# Mutating a minibinder against an aminomethyltransferase folate-binding domain

Our target was an aminomethyltransferase folate-binding domain-containing protein from Cyanobacteriota.

Target sequence: MSYLDQILGAAIFDPSGLPKSYYVSLETADISWVQTIFQALGLQALLQSTFQVDEFRHAVIHGTHYHALIVRKSSCYVAILIRQRELFVSEALIDWALQFDPATLAEDSRFTSA

Starting minibinder: SERVLFEMELVDKDGNVLRIIIYLVEDESGKKFLRIEVEKKAGDNTPLPPSPSSKEYQEPLEKNEKPIVEILAKILEKFNQ

Computed backbone of the complex, before any changes:
């Protein structure tokens, strides 16, 4: 089972945390999760300042039915919604997410772009 | 009981990894509070001296930490509906 099969949605945010594009499925059609991730990105910037750290590596927001994995790429943040009861974050998953391009979901029938 | 709401890894200028985990904790009476764990380790996986310990939201949060944690908790609980 590939990581791609577990994705319920994805979004791209600019470095300031503003959403640029997102892809939703039936389970994630209510885009309140995009707003939640936007707000979390603002709060993580504040946490970086509070702890005097320079570089975001990744973050996870945990839900009852799915989780959001957020990674930083060179010019954006990428958030991926993953179906799992408990998400185990591994180097393999992070590396996969860093290589994953959400725009590939535009050709996946499970998703609608916005 | 407790569940993880949020976890994050950050890297400082020296390459050390800072890991932050926020838990929602519910005691036996149903009262809810936040617990924060902060851990710091060397970027080459060599352990550092112990990082700051977990803090319970209900009591002795530092003044400058409390507003951040409260706002974060409200936002993250919406994600977990």
């Amino acid at each position: 089972m590939s990581y791609l099969d577990q994705i319920l949605g994805a979004a791209i945010f600019d470095p300031s945390g503003l959403p640029k594009s997102y892809y939703v499925s039936l389970e994630t059609a209510d885009i309140s999760w995009v707003q939640t991730i936007f707000q979390a990105l603002g709060l993580q910037a504040l946490l970086q300042s509070t702890f005097q750290v320079d570089e975001f590596r990744h973050a996870v927001i945990h839900g009852t039915h799915y989780h959001a994995l957020i990674v930083r790429k060179s010019s954006c943040y990428v958030a991926i919604l993953i179906r799992q009861r408990e998400l185990f974050v591994s180097e393999a998953l992070i590396d996969w997410a860093l290589q994953f391009d959400p725009a590939t979901l535009a050709e996946d029938s499970r998703f609608t772009s916005a | 009981s407790e569940r993880v709401l949020f976890e994050m890894e950050l890297v400082d200028k020296d390459g050390n990894v800072l890991r932050i985990i926020i838990y929602l904790v519910e005691d036996e009476s149903g009262k809810k509070f936040l617990r924060i764990e902060v851990e710091k380790k060397a970027g080459d996986n060599t352990p550092l001296p112990p990082s700051p310990s977990s803090k319970e939201y209900q009591e002795p949060l530092e003044k400058n930490e409390k507003p951040i944690v409260e706002i974060l908790a409200k936002i993250l609980e919406k994600f977990n509906q």

However plausible they look, the structures and binding effects that follow were all predicted, never measured.

## Step 1: E9L/L10R

We began with E9L/L10R, which ranked far worse than the starting design. On the binder's first strand, Glu9 had formed a salt bridge with target Arg57, while Leu10 nestled against target Gln48, Val53 and Phe56. The mutant could not be placed reliably, so we can only infer a cause: a charge in that largely hydrophobic site would be costly. The starting design remained the current lead.

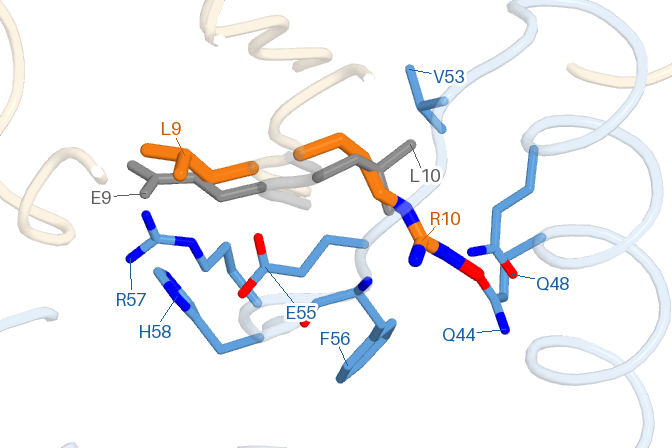
E9L/L10R near target Val53, Phe56 and Arg57, with old side chains gray, new ones orange and target residues blue. In every panel, a dashed line is a polar contact in that particular model; the discussion ignores those that don't recur across predictions.

## Step 2: I71L/K78D

The helix mutations I71L/K78D ranked better and were carried forward. Leu71 rested on target Leu43, as isoleucine had. Lys78 had lacked a lasting partner, whereas Asp78 hydrogen-bonded to target Thr36. Binder Leu10 also reached target Leu47, and binder Pro60 met target Thr50. The new hydrogen bond may have helped, but we cannot divide the credit between the mutations.

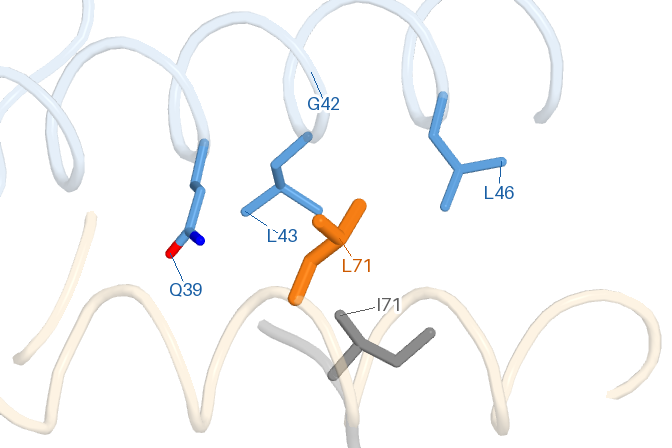
I71L beside target Gln39, Gly42, Leu43 and Leu46.

## Step 3: F79I

F79I was expected to reduce affinity sharply, and was dropped. Near the end of the binder helix, Phe79 had lain among target Thr36, Ile61, Gly63, Tyr66 and Ala68. Isoleucine only grazed Thr36 and Ile61, and the helix's far end lost contacts with target Thr50 and Phe51. A short, branched side chain apparently could not fill the ring's place.

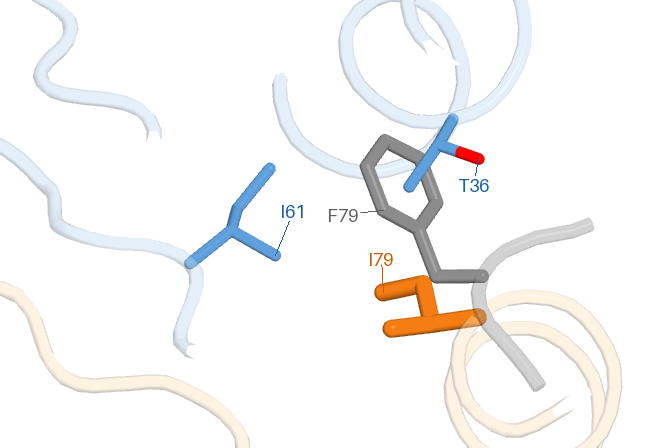
F79I with target Thr36 and Ile61, the old binder overlaid on the new pose.

## Step 4: I68F

With I68F, the design ranked lower than the current lead. Midway along the binder helix, Ile68 had touched target Leu46 and Leu47. Phenylalanine kept both and added Leu43, but binder Tyr57 and Leu61 came away from target Phe51, and binder Pro60 from target Thr50. Perhaps the ring's bulk shifted the helix, gaining contact locally at its neighbours' expense.

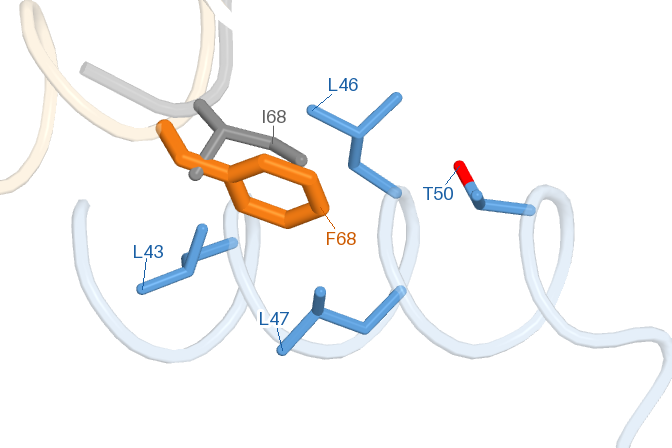
I68F among target Leu43, Leu46, Leu47 and Thr50.

## Step 5: P60M

P60M ranked higher and became the current lead. Early in the binder helix, proline had leaned on target Thr50; methionine reached target Phe51 instead. Its long, flexible, sulfur-containing side chain suits an aromatic partner, which plausibly explains the gain.

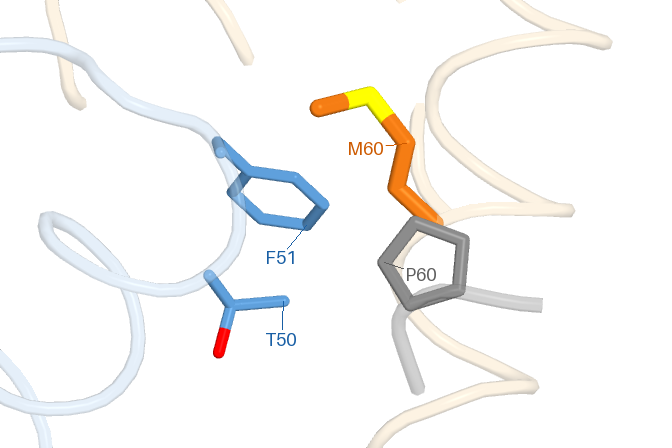
P60M next to target Thr50 and Phe51.

## Step 6: I20W/L61M/L71M

Next came I20W/L61M/L71M, which ranked far worse. On the binder's second strand, Trp20 kept target Phe51 and added Leu47, while Met71 added target Gly42 to Leu43. But Met61 lost leucine's contact with Phe51, and so did binder Leu18 and Val38. The cluster around that ring seems to have been disrupted, possibly by the bulky tryptophan, though no mutation was tested alone.

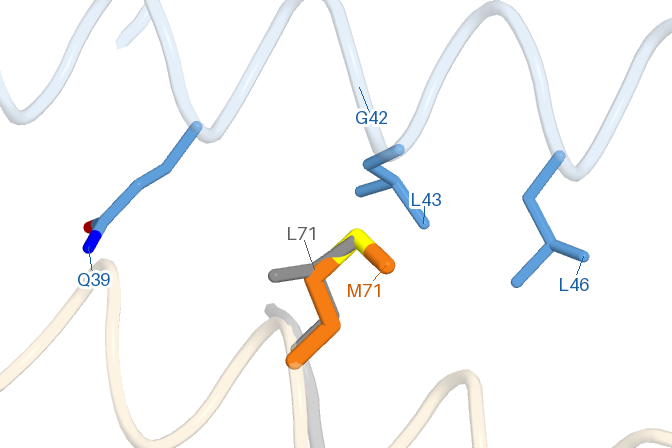
L71M beside target Gln39, Gly42, Leu43 and Leu46.

## Step 7: K74Q

K74Q left the ranking essentially unchanged and was not kept. Lysine and glutamine alike only brushed target Gln39 from the binder helix, so the charge here probably mattered little.

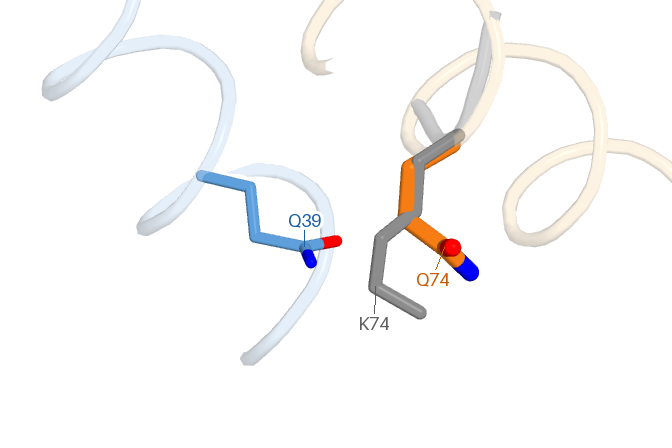
K74Q near target Gln39.

## Step 8: V38F

V38F ranked level with the current lead, which stayed in place. From the binder's third strand, both valine and phenylalanine touched target Phe51, and binder Ile68 picked up target Thr50. There was evidently room for a ring, but no clear reward.

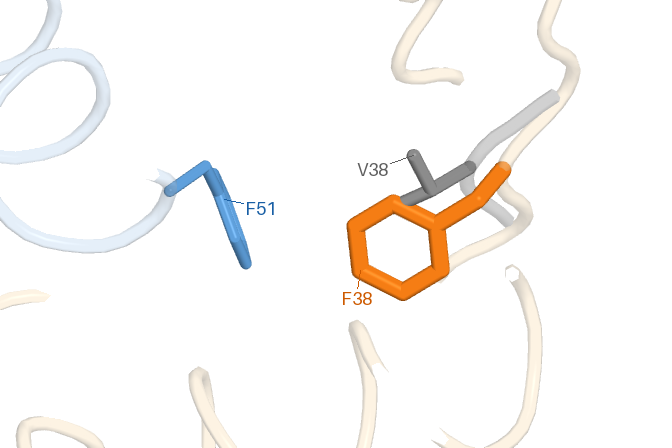
V38F against target Phe51.

## Step 9: F6H/N64L/L71V

The combination F6H/N64L/L71V was expected to reduce affinity greatly. Binder Phe6 had sat against target Leu43, Ala59 and Ile61; histidine kept only Ile61 of these, while hydrogen-bonding to the backbone of target Val60. Leu64 still touched target Thr50 but could not make asparagine's hydrogen bond. Val71 contacted target Gln39 and Leu43. A polar ring in a hydrophobic site and the lost bond to Thr50 are both suspects, and this step could not separate them.

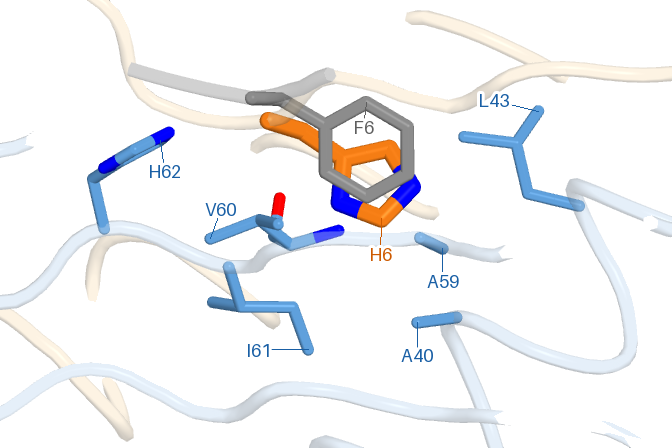
F6H among target Leu43, Ala59, Val60 and Ile61.

## Step 10: M8S/E9L

M8S/E9L ranked about the same and was set aside. Binder Met8 had spanned target Gln44, Leu47, Phe56 and Ala59. Serine gave up Leu47 and Phe56 but hydrogen-bonded to Gln44 and the backbone of target His58, perhaps compensating. Leu9 lost the salt bridge yet preserved the backbone pairing with target Arg57 and His58. Since E9L was tolerated here, L10R looks the likelier cause of the fall in step 1.

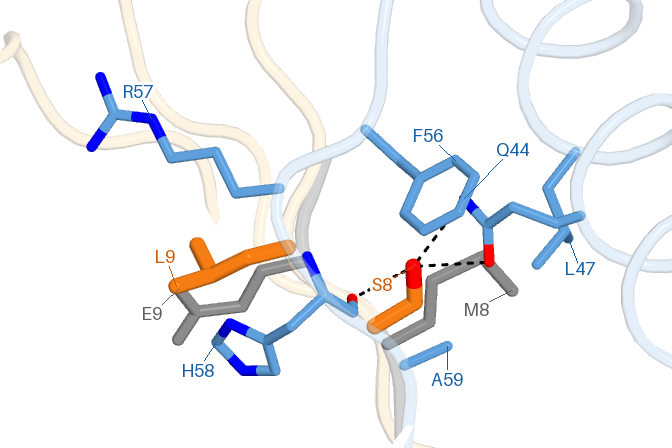
M8S/E9L with target Gln44, Phe56, Arg57, His58 and Ala59.

## Step 11: K74R/N80R

The design carrying K74R/N80R ranked worse. Arg74, like lysine, scarcely reached target Gln39. At the helix tip, Asn80 had hydrogen-bonded to the backbone of target Thr64, which arginine merely skimmed, and binder Phe79 lost target Leu81. Given the tolerance for K74Q, position 80 is the more probable cause.

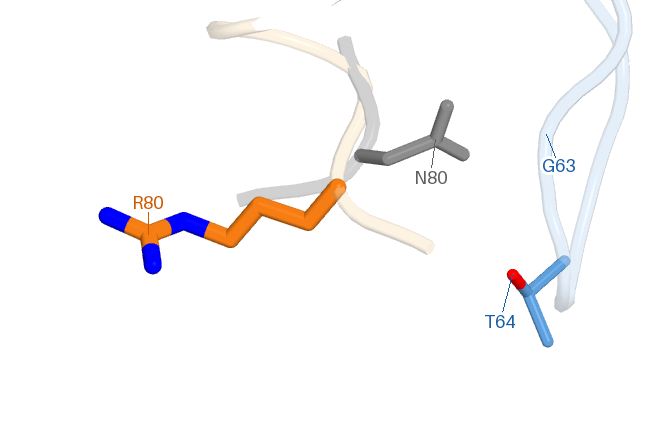
N80R near target Gly63 and Thr64.

## Step 12: E9F/F79I

E9F/F79I ranked below the current lead. Phe9 maintained the strand pairing and lay against target His58, but lost the salt bridge and packing with target Arg57. Ile79 touched target Ile61 and made backbone hydrogen bonds with target Thr64, yet surrendered the rest of phenylalanine's pocket. That echoed step 3, although the contacts do not establish why this fall was smaller.

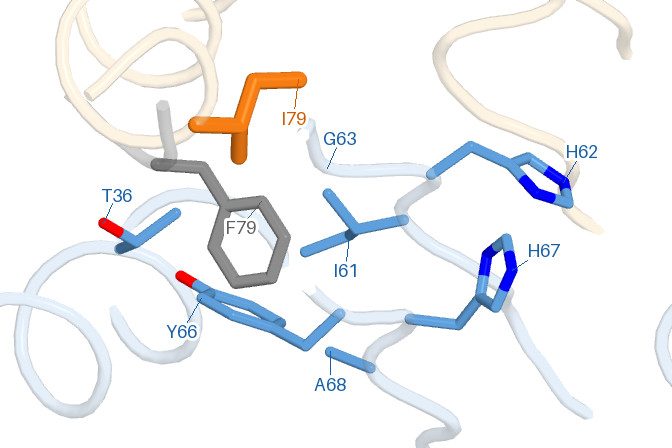
F79I with target Thr36, Ile61, Tyr66 and Ala68.

## Step 13: V17L/I75T

We saw a lower ranking with V17L/I75T. On the binder's second strand, Leu17 settled against target Arg57, which valine had hardly reached. In the helix, Ile75 had covered target Gln39, Ala40, Leu43 and Ile61, whereas threonine retained only Ala40. The smaller, polar side chain may have lost more packing than Leu17 supplied.

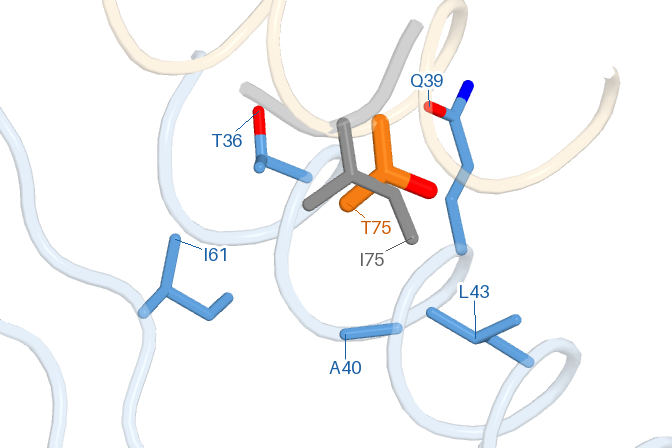
I75T among target Gln39, Ala40, Leu43 and Ile61.

## Step 14: L5I

L5I made no appreciable difference to the ranking and was not adopted. Binder position 5 paired with target His62 through its backbone, which isoleucine did just as leucine had.

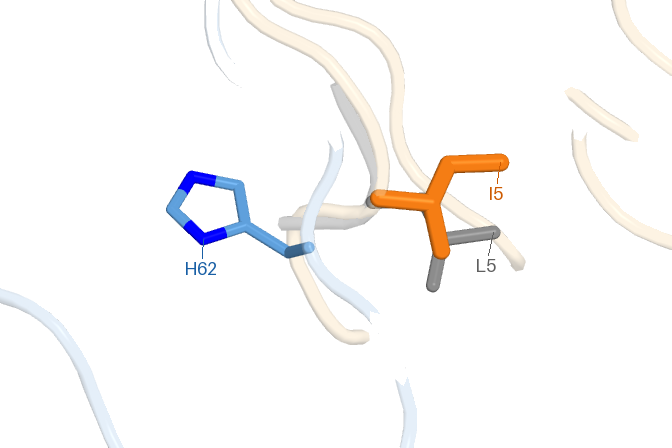
L5I alongside target His62.

## Step 15: L5V/V11I/N16D

L5V/V11I/N16D was expected to enhance affinity, and became the current lead. Val5 kept the backbone pairing with target His62. Ile11, like valine, paired with target Glu55 and lay against Glu55 and Arg57. Neither asparagine nor aspartate at binder position 16 had a stable target partner. Binder Ile68 gained target Thr50, but that had also happened in step 8 without benefit, so the contacts leave this improvement unexplained.

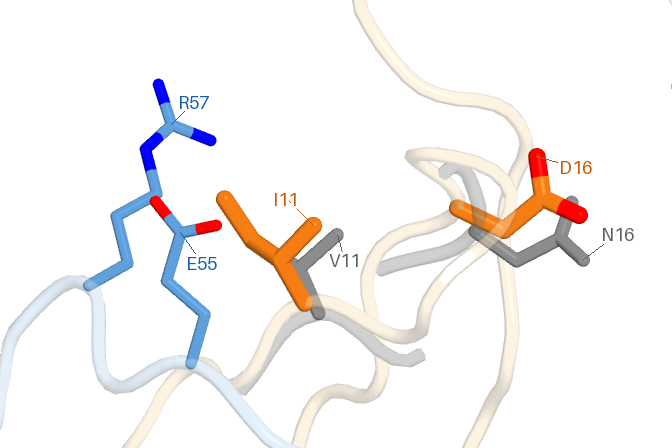
V11I and N16D shown with target Glu55 and Arg57.

## Step 16: M8V

M8V ranked on a par with the current lead and was left out. Valine held on to target Phe56 and Ala59 but fell short of Gln44 and Leu47, while the binder helix gained some contacts and shed others. As in step 10, methionine's reach appeared dispensable.

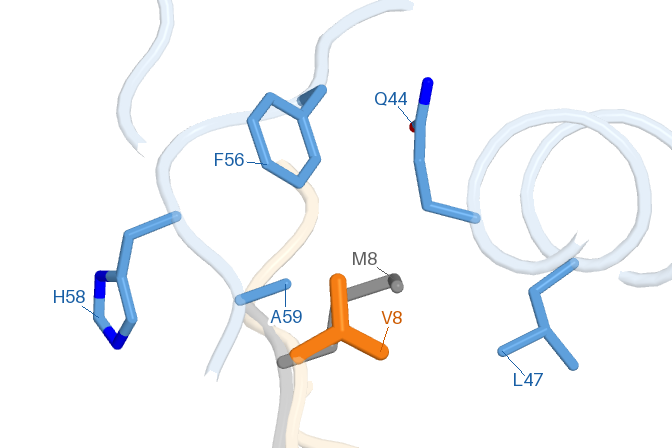
M8V among target Gln44, Leu47, Phe56 and Ala59.

## The resulting design

The best design came from step 15 and carried L5V/V11I/N16D/P60M/I71L/K78D. It ranked far better than the start, with a confidently predicted interface.

Final sequence: SERVVFEMELIDKDGDVLRIIIYLVEDESGKKFLRIEVEKKAGDNTPLPPSPSSKEYQEMLEKNEKPIVELLAKILEDFNQ

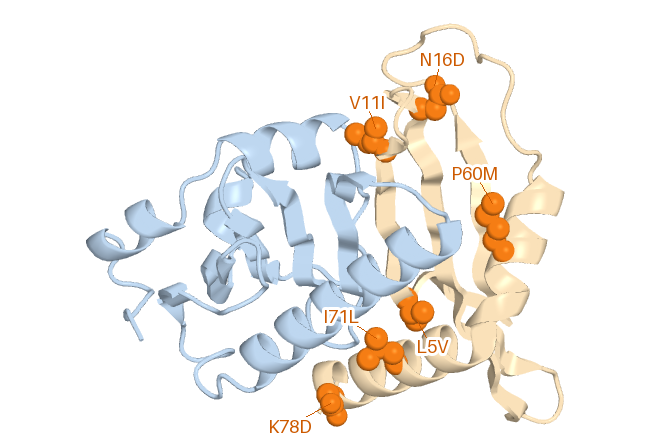
The whole final complex, target pale blue and binder pale orange, with side chains that differ from the start as orange spheres.

## What this target wants

The predictions favored a binder strand, residues 5 to 11, paired with the target's backbone between Glu55 and His62. Along it, Phe6 and Leu10 supplied hydrophobic packing, while positions 5, 8 and 9 tolerated some variety.

They also favored a helix laying aliphatic side chains at 68, 71, 72 and 75 along the target helix around Leu43, Leu46 and Leu47. The clearest requirement was Phe79, whose ring filled the pocket by target Ile61 and Tyr66. Target Phe51 was best surrounded by binder Leu18, Ile20, Val38, Tyr57, Leu61 and Met60, the last being the only mutation to improve the ranking on its own. Asparagines at binder positions 64 and 80 offered hydrogen bonds to target Thr50 and Thr64.

The predictions argued against isoleucine in place of Phe79 and a ring at 68. More tentatively, because these mutations came in combinations, they disfavored charge at 10, polar side chains at 6 and 75, replacing either asparagine, and tryptophan crowding the cluster around target Phe51.